Substitutions in a minibinder against a bacterial (2Fe-2S)-binding protein

A cysteine in a loop is the most distinctive residue of this site on a bacterial (2Fe-2S)-binding protein. The site also takes in a nonpolar patch of methionine and leucine, and a polar helix with its adjoining loop. All structures and binding effects described here are predicted by computation, and none is measured.

Target sequence: MPKLTVQDIGTVDVESGTRLVTALKEHGGDPLHRCGGNARCTTCRVEFISGEPEKITQAEQDKLESQGNMGKFRLSCQCLVEDDMHVKVLMPFADSGLDDPGPKLEDQITPQAVWITK

Starting minibinder, 74 residues: DLERFRMVMRMYQLVKRGQPDGAERLFNEFMRRNGGNMVLFEIYLDAAMDAMSPADARRFNAEFDQAMDRYRRQ

Co-folded model of the target and the binder:
């Protein structure tokens, strides 16, 4: 099973193919996901310390490019845990001062993933 | 919070009018009012960029990357 290390929180084993935002939410990183995990916001931001996947969804690339943020961070709602990863959650719900991290997340990537190599 | 969102939209209008120093002063006021919470600022920045064209969003984001970096170095 891939190991997911969440900076300042710990390391857990995660089933391969698990949506990164869901794994973070379950294992203590709890990022914001204000759009509901649809690449329509960037509140699920993570920094990869190691293990950043080469692939990216078209939705993620389009959103990051629209703001000039490509290369600065990744959207955890658009990433899968398929190998060992070490990530830092950049917008934790606990630090936000908000009452709610965002709408319910689907188990699969939404919108339907169109994978590209970045 | 409409007040926070309006404050960030005001920063955008100042940048758009060619007054980036005024926008940075307003950013520093936002930070002062909100206990230096950069995550909170970035939430409202993200929301404000949704209300902009991509060209405006990239310009605004670039201005505030620099302002946020200066704030962090204080």
């Amino acid at each position: 099973m891939p190991k997911l290390t969440v900076q300042d929180i710990g390391t857990v084993d995660v089933e391969s193919g698990t949506r990164l935002v869901t794994a973070l939410k379950e294992h203590g990183g709890d990022p914001l996901h204000r759009c509901g995990g649809n690449a329509r916001c960037t509140t699920c931001r993570v920094e990869f310390i190691s293990g950043e996947p080469e692939k990216i969804t078209q939705a993620e690339q389009d959103k990051l490019e629209s703001q000039g943020n490509m290369g600065k961070f990744r959207l955890s709602c658009q990433c899968l845990v398929e190998d060992d990863m070490h990530v830092k959650v950049l917008m934790p719900f606990a630090d936000s001062g908000l009452d709610d991290p965002g709408p319910k997340l689907e188990d699969q990537i939404t919108p339907q993933a169109v994978w590209i190599t970045k | 919070d409409l007040e926070r969102f309006r404050m960030v939209m005001r920063m955008y209008q100042l940048v758009k009018r060619g007054q980036p120093d005024g926008a940075e002063r307003l950013f520093n006021e936002f930070m002062r009012r909100n206990g230096g919470n950069m995550v909170l600022f970035e939430i409202y920045l993200d929301a404000a960029m949704d209300a902009m064209s991509p060209a405006d969003a990239r310009r605004f984001n670039a201005e505030f990357d620099q302002a946020m970096d200066r704030y962090r170095r204080q």

The binder meets the target mainly through helices 3 and 4. Each mutant is compared with the parent sequence, meaning the best design so far.

The I43E mutant, in helix 3, is expected to be a weaker binder. The binder's isoleucine rests against target L32, S96 and L98, whereas glutamate finds no steady partner and the binder adopts a different pose. A charge is probably unwelcome beside these leucines. I43 stays.

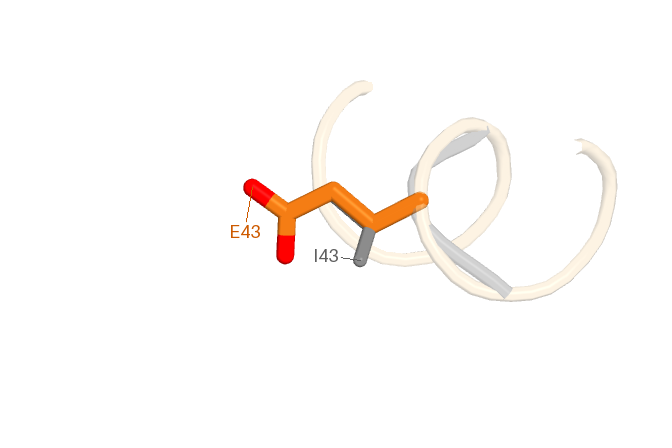
I43E, with the old binder laid onto the new pose, the old side chain gray and the new one orange; target residues are blue in close-ups, but none is near enough to appear here. The close-ups each come from a single predicted structure, whose polar contacts are dashed; the text follows the consensus of the predictions, so the two can differ.

R58K, in helix 4, leaves computed binding about the same. Arginine hydrogen-bonds to the backbone of target E65 and lies against Q67 and G68, while lysine leans on target S66 and Q67. The hydrogen bond seems dispensable, but with no gain, R58 is kept.

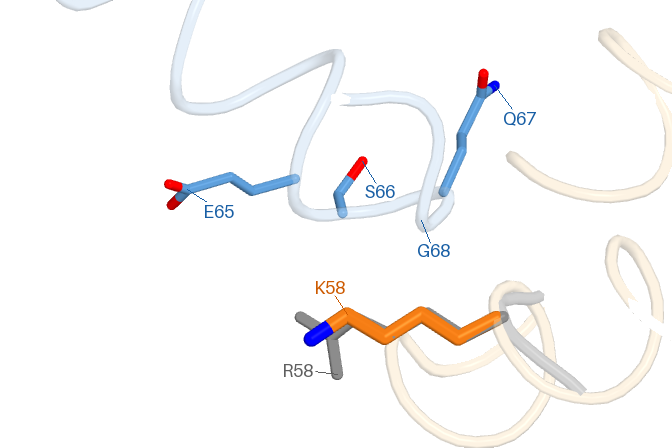
R58K beside target E65, S66, Q67 and G68.

With E42L, in helix 3, computed binding goes up. Glutamate forms a salt bridge with target R45 and touches M91, and leucine keeps only the M91 contact. A nonpolar neighbor likely suits methionine better, and the salt bridge may not repay the cost of stripping water from its charges. This mutant becomes the parent sequence.

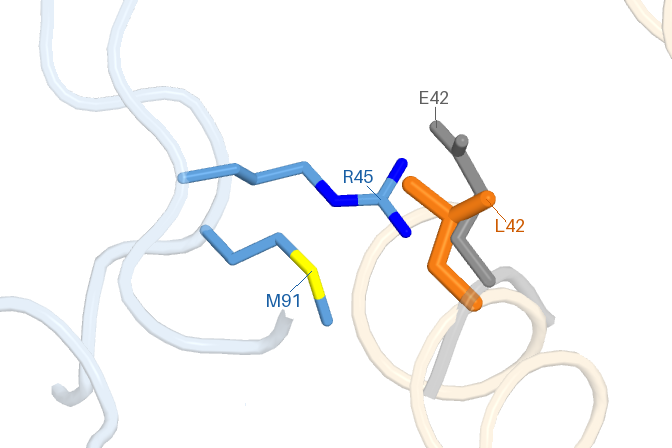
E42L with target R45 and M91.

V39F, also in helix 3, is expected to hurt badly. Valine sits against target M91, D95 and S96, and phenylalanine keeps these neighbors while adding P92. The contacts alone do not explain the loss, though the ring may be too bulky for a space that suits valine. V39 remains.

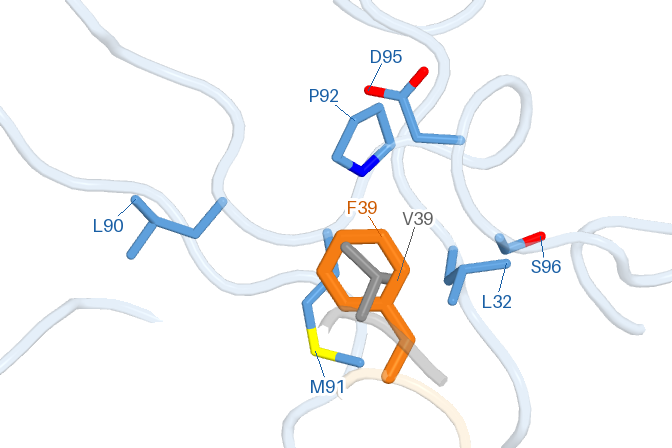
V39F among target L32, L90, M91, P92, D95 and S96.

L42D comes out far behind in the prediction. Aspartate touches target M91, as leucine does, and restores a salt bridge with R45. Both acids tried here make that bridge and both trail leucine, which suggests that nonpolar contact is worth more than charge pairing at this spot. L42 is retained.

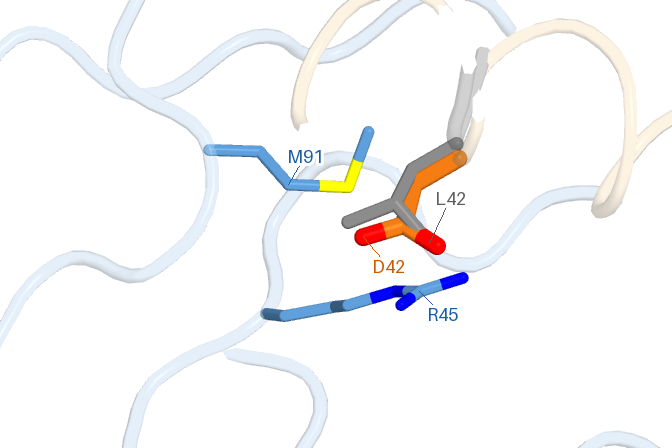
L42D with target R45 and M91.

For P54H, in helix 4, the predicted effect is neutral. Proline only grazes target S66, and histidine makes fuller contact with it. The extra contact with this small polar residue apparently adds little, so the parent sequence keeps P54.

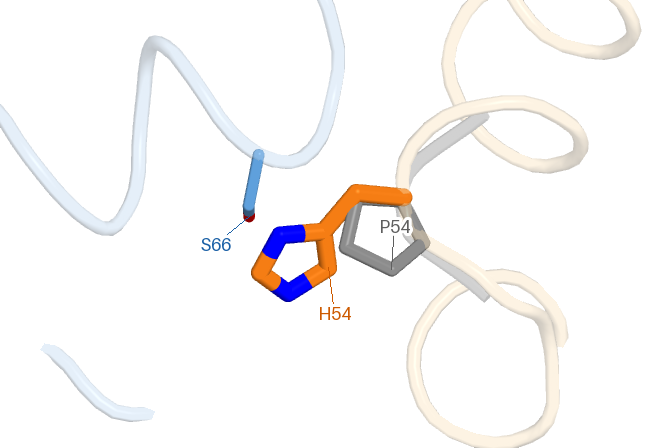
P54H next to target S66.

N61E, in the same helix, sends computed binding sharply down. Asparagine hydrogen-bonds to the backbone of target Q67 and to N69. Glutamate trades these bonds for a salt bridge with target K72, and binder R58 loses touch with target Q67. An amide can donate hydrogen bonds where a carboxylate cannot, which may be what this part of the target requires. N61 stays.

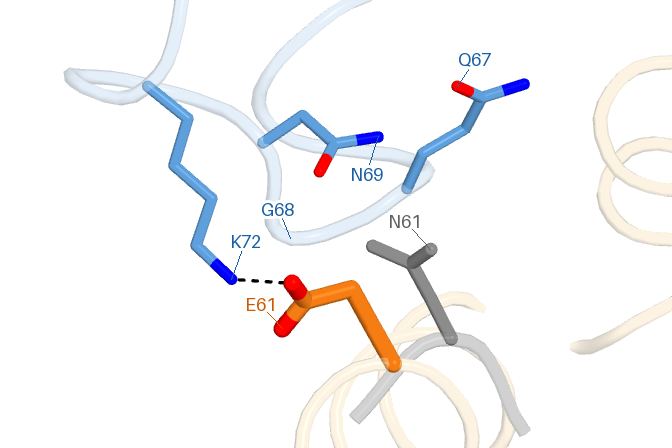
N61E with target Q67, G68, N69 and K72.

The predicted effect of D46N, in helix 3, is negative. Aspartate nestles against target C41 and T42, hydrogen-bonding to the backbone and side chain of T42 and to Q67. Asparagine keeps the C41 contact and the Q67 bond, but leaves T42 for the backbone of target R40 and C41. Elsewhere, binder N37 shifts its backbone partner from target D95 to S96, binder V39 loses target D95, and binder I43 loses target L32. The carboxylate probably matches the donor groups of T42 better, and D46 is kept.

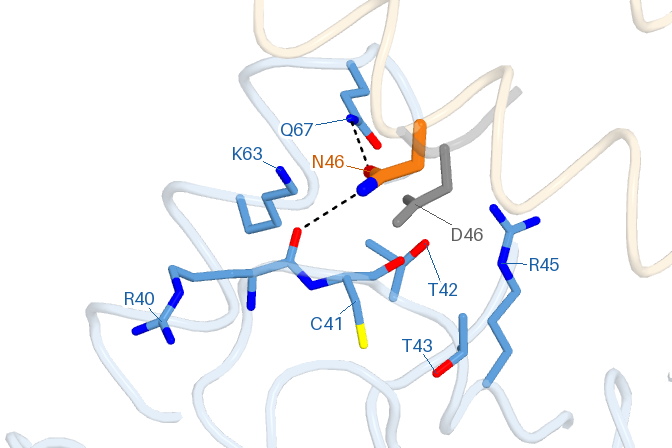
D46N with nearby target residues, including R40, C41, T42 and Q67.

The double mutant I43V/M49Y, in helix 3, comes out level in the prediction. Valine keeps target L98 and exchanges L32 for M91, while tyrosine lies against target Q67 as methionine does. Binder N61 gains a hydrogen bond to the backbone of target G68. The substitutions may each be neutral or may cancel, and the parent sequence is unchanged.

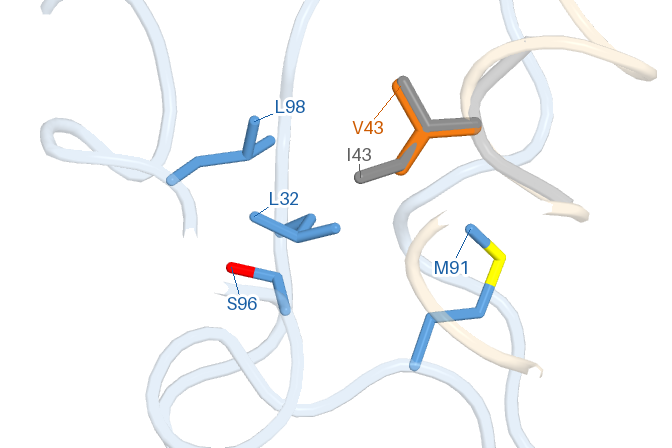
I43V, from I43V/M49Y, with target L32, M91, S96 and L98.

D46H is expected to be a much weaker binder. No reliable pose emerges, so there are no new contacts to compare with aspartate's bonds to target T42 and Q67. Plausibly, the larger ring cannot reproduce that arrangement. The substitution is dropped.

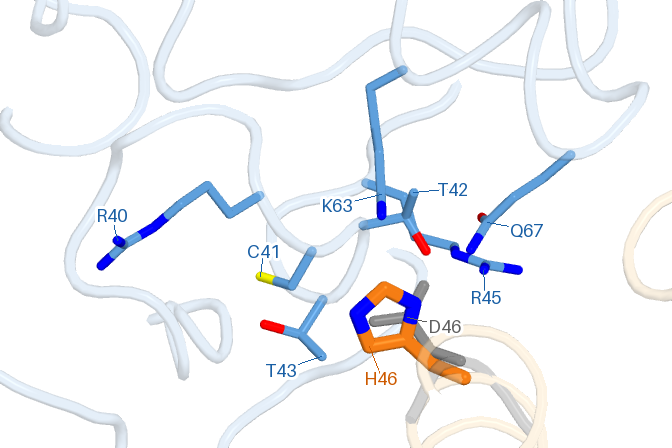
D46H with target residues including C41, T42 and Q67.

Computed binding falls steeply for D46G/R58A. This mutant cannot be placed on the target with confidence. It removes the side chains that bond to target T42 and Q67 and to the backbone of E65. The earlier results point toward the loss of binder D46, but the pair does not separate the effects. Neither substitution is kept.

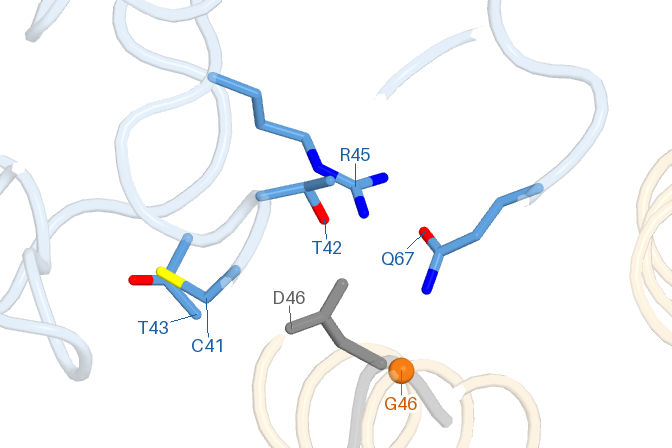
D46G, from D46G/R58A, with target C41, T42, T43, R45 and Q67.

I43V/F64M is expected to help. Valine again touches target M91 and L98 in place of L32 and L98, while binder position 64, in helix 4, has no lasting target contact before or after. Methionine might alter how the binder's helices settle together, but the contacts do not explain the gain, and neither substitution is tested alone. Both join E42L in the parent sequence.

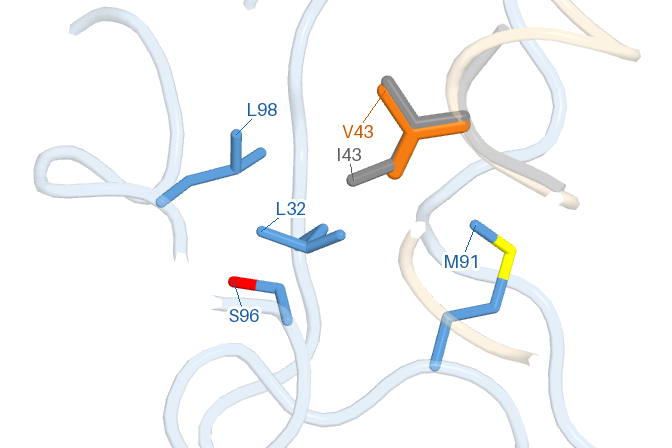
I43V, from I43V/F64M, with target L32, M91, S96 and L98.

D50E, in helix 3, makes little difference to computed binding. Either acid forms a salt bridge with target K63, whose flexible side chain can presumably accommodate the added length. D50 stays.

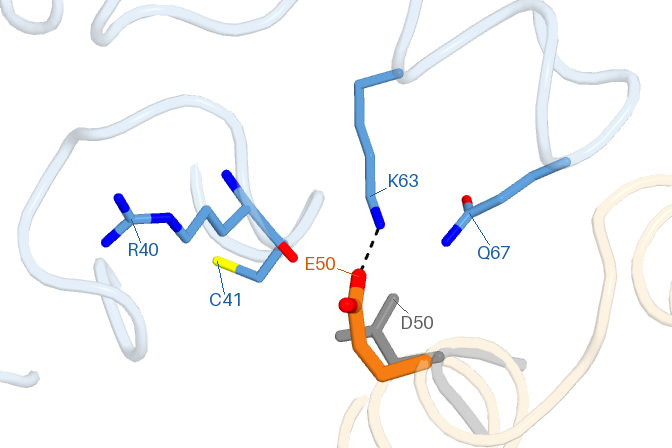
D50E near target R40, C41, K63 and Q67.

R58T is expected to bind about as well as the parent sequence. Threonine gives up arginine's contacts with target E65 and Q67, but stays against G68 and hydrogen-bonds to its backbone. A long, positive side chain appears unnecessary here, though the substitution is not carried forward.

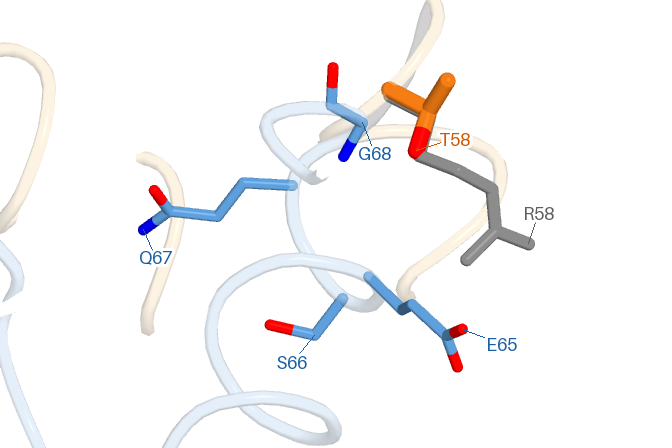
R58T beside target E65, S66, Q67 and G68.

For L40M/D50R, both in helix 3, the predicted effect is neutral. Leucine brushes target S96 and L98, and methionine just as lightly meets D95, S96 and G97. Arginine replaces the salt bridge to target K63 with a bond to the R40 backbone and contact with C41. Binder D46 gains contact with target T43 but loses its bond to Q67, and binder R58 loses its bond to target E65. Gains may offset losses, or these interactions may matter little. The pair is set aside.

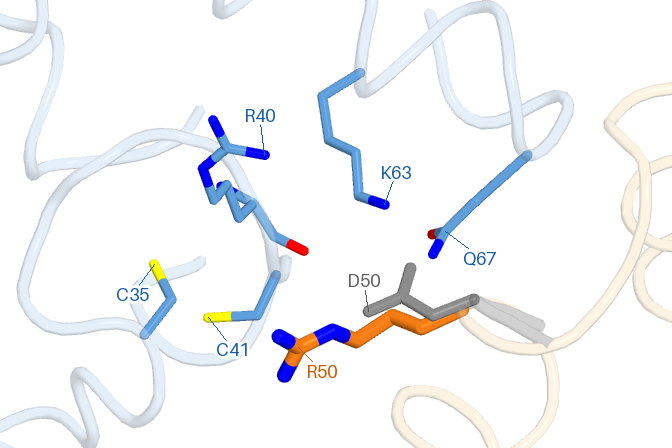
D50R, from L40M/D50R, with target C35, R40, C41, K63 and Q67.

D1S/D65Q comes out about even in the prediction. Binder position 1 has no steady target contact with either side chain. In helix 4, glutamine loses aspartate's salt bridge to target K72 and finds no replacement, so that bridge probably contributes little. The parent sequence stands.

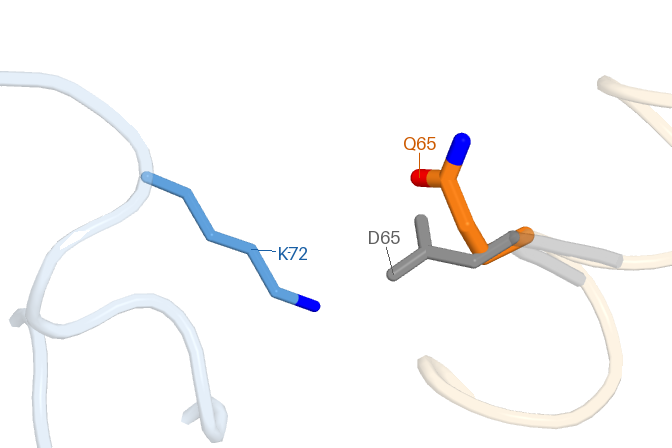
D65Q, from D1S/D65Q, with target K72.

D46Y has a strongly negative predicted effect. Tyrosine only skims target C41 and T42 and makes none of aspartate's hydrogen bonds, while binder V43 loses contact with target M91. As with the other replacements here, the likely problem is the absence of a compact carboxylate that fits the loop. D46 remains.

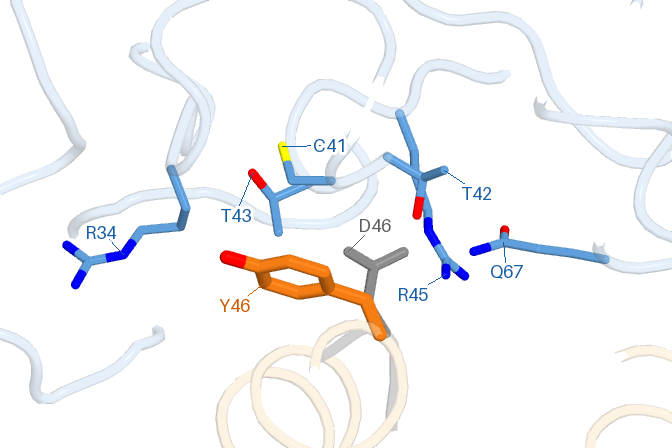
D46Y with target R34, C41, T42, T43, R45 and Q67.

P54N is expected neither to help nor to hurt. Proline and asparagine both rest against target S66. Together with the histidine result, this suggests a tolerant position, and P54 is left in place.

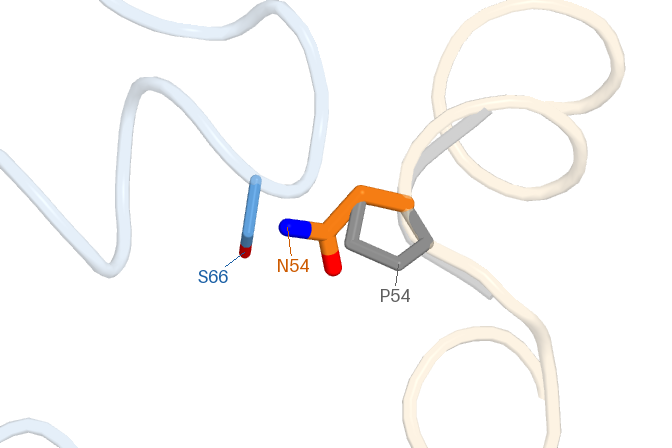
P54N next to target S66.

With R58N, computed binding holds steady. Asparagine hydrogen-bonds to the backbone of target E65, S66 and G68, whereas arginine bonds to E65 and lies along Q67 and G68. The added bonds may simply replace ones that the backbone makes with water. R58 is kept.

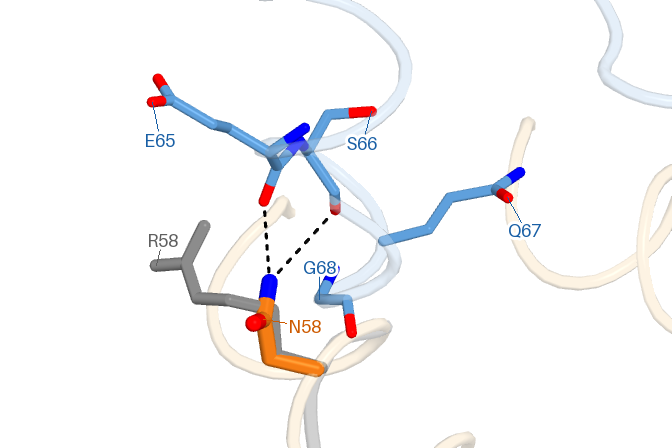
R58N beside target E65, S66, Q67 and G68.

The best design overall is E42L/I43V/F64M. It is expected to be a much stronger binder than the starting design, and its interface is predicted with confidence.

Final sequence: DLERFRMVMRMYQLVKRGQPDGAERLFNEFMRRNGGNMVLFLVYLDAAMDAMSPADARRFNAEMDQAMDRYRRQ

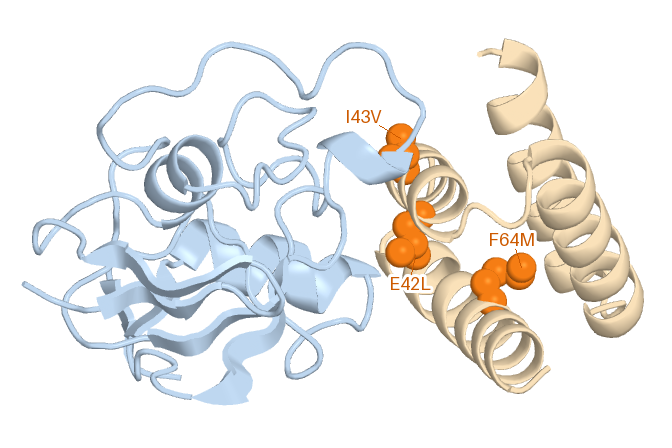
The final complex, with the target pale blue, the binder pale orange and the side chains of E42L/I43V/F64M as orange spheres.

Against this target, the predictions favor a helix 3 that offers modest aliphatic side chains to the patch around target M91 and L98. That means valine at binder position 39, leucine at 42, and valine or isoleucine at 43, with the best result coming when V43 accompanies M64 in helix 4. They also favor specific polar anchors: binder D46, whose carboxylate bonds to target T42 beside C41, and binder N61, whose amide bonds to target N69 and the Q67 backbone.

Other binder positions look more forgiving. Position 54 accepts histidine or asparagine, 58 accepts several polar side chains, and the salt bridges from 50 and 65 can each be lost in a double mutant with little predicted change. The predictions argue against an acid at 42, 43 or 61, a large ring at 39, and every tested replacement of D46. In these models, a salt bridge to target R45 or K72 is a poor trade for a well-matched nonpolar contact or the hydrogen bonds of an amide.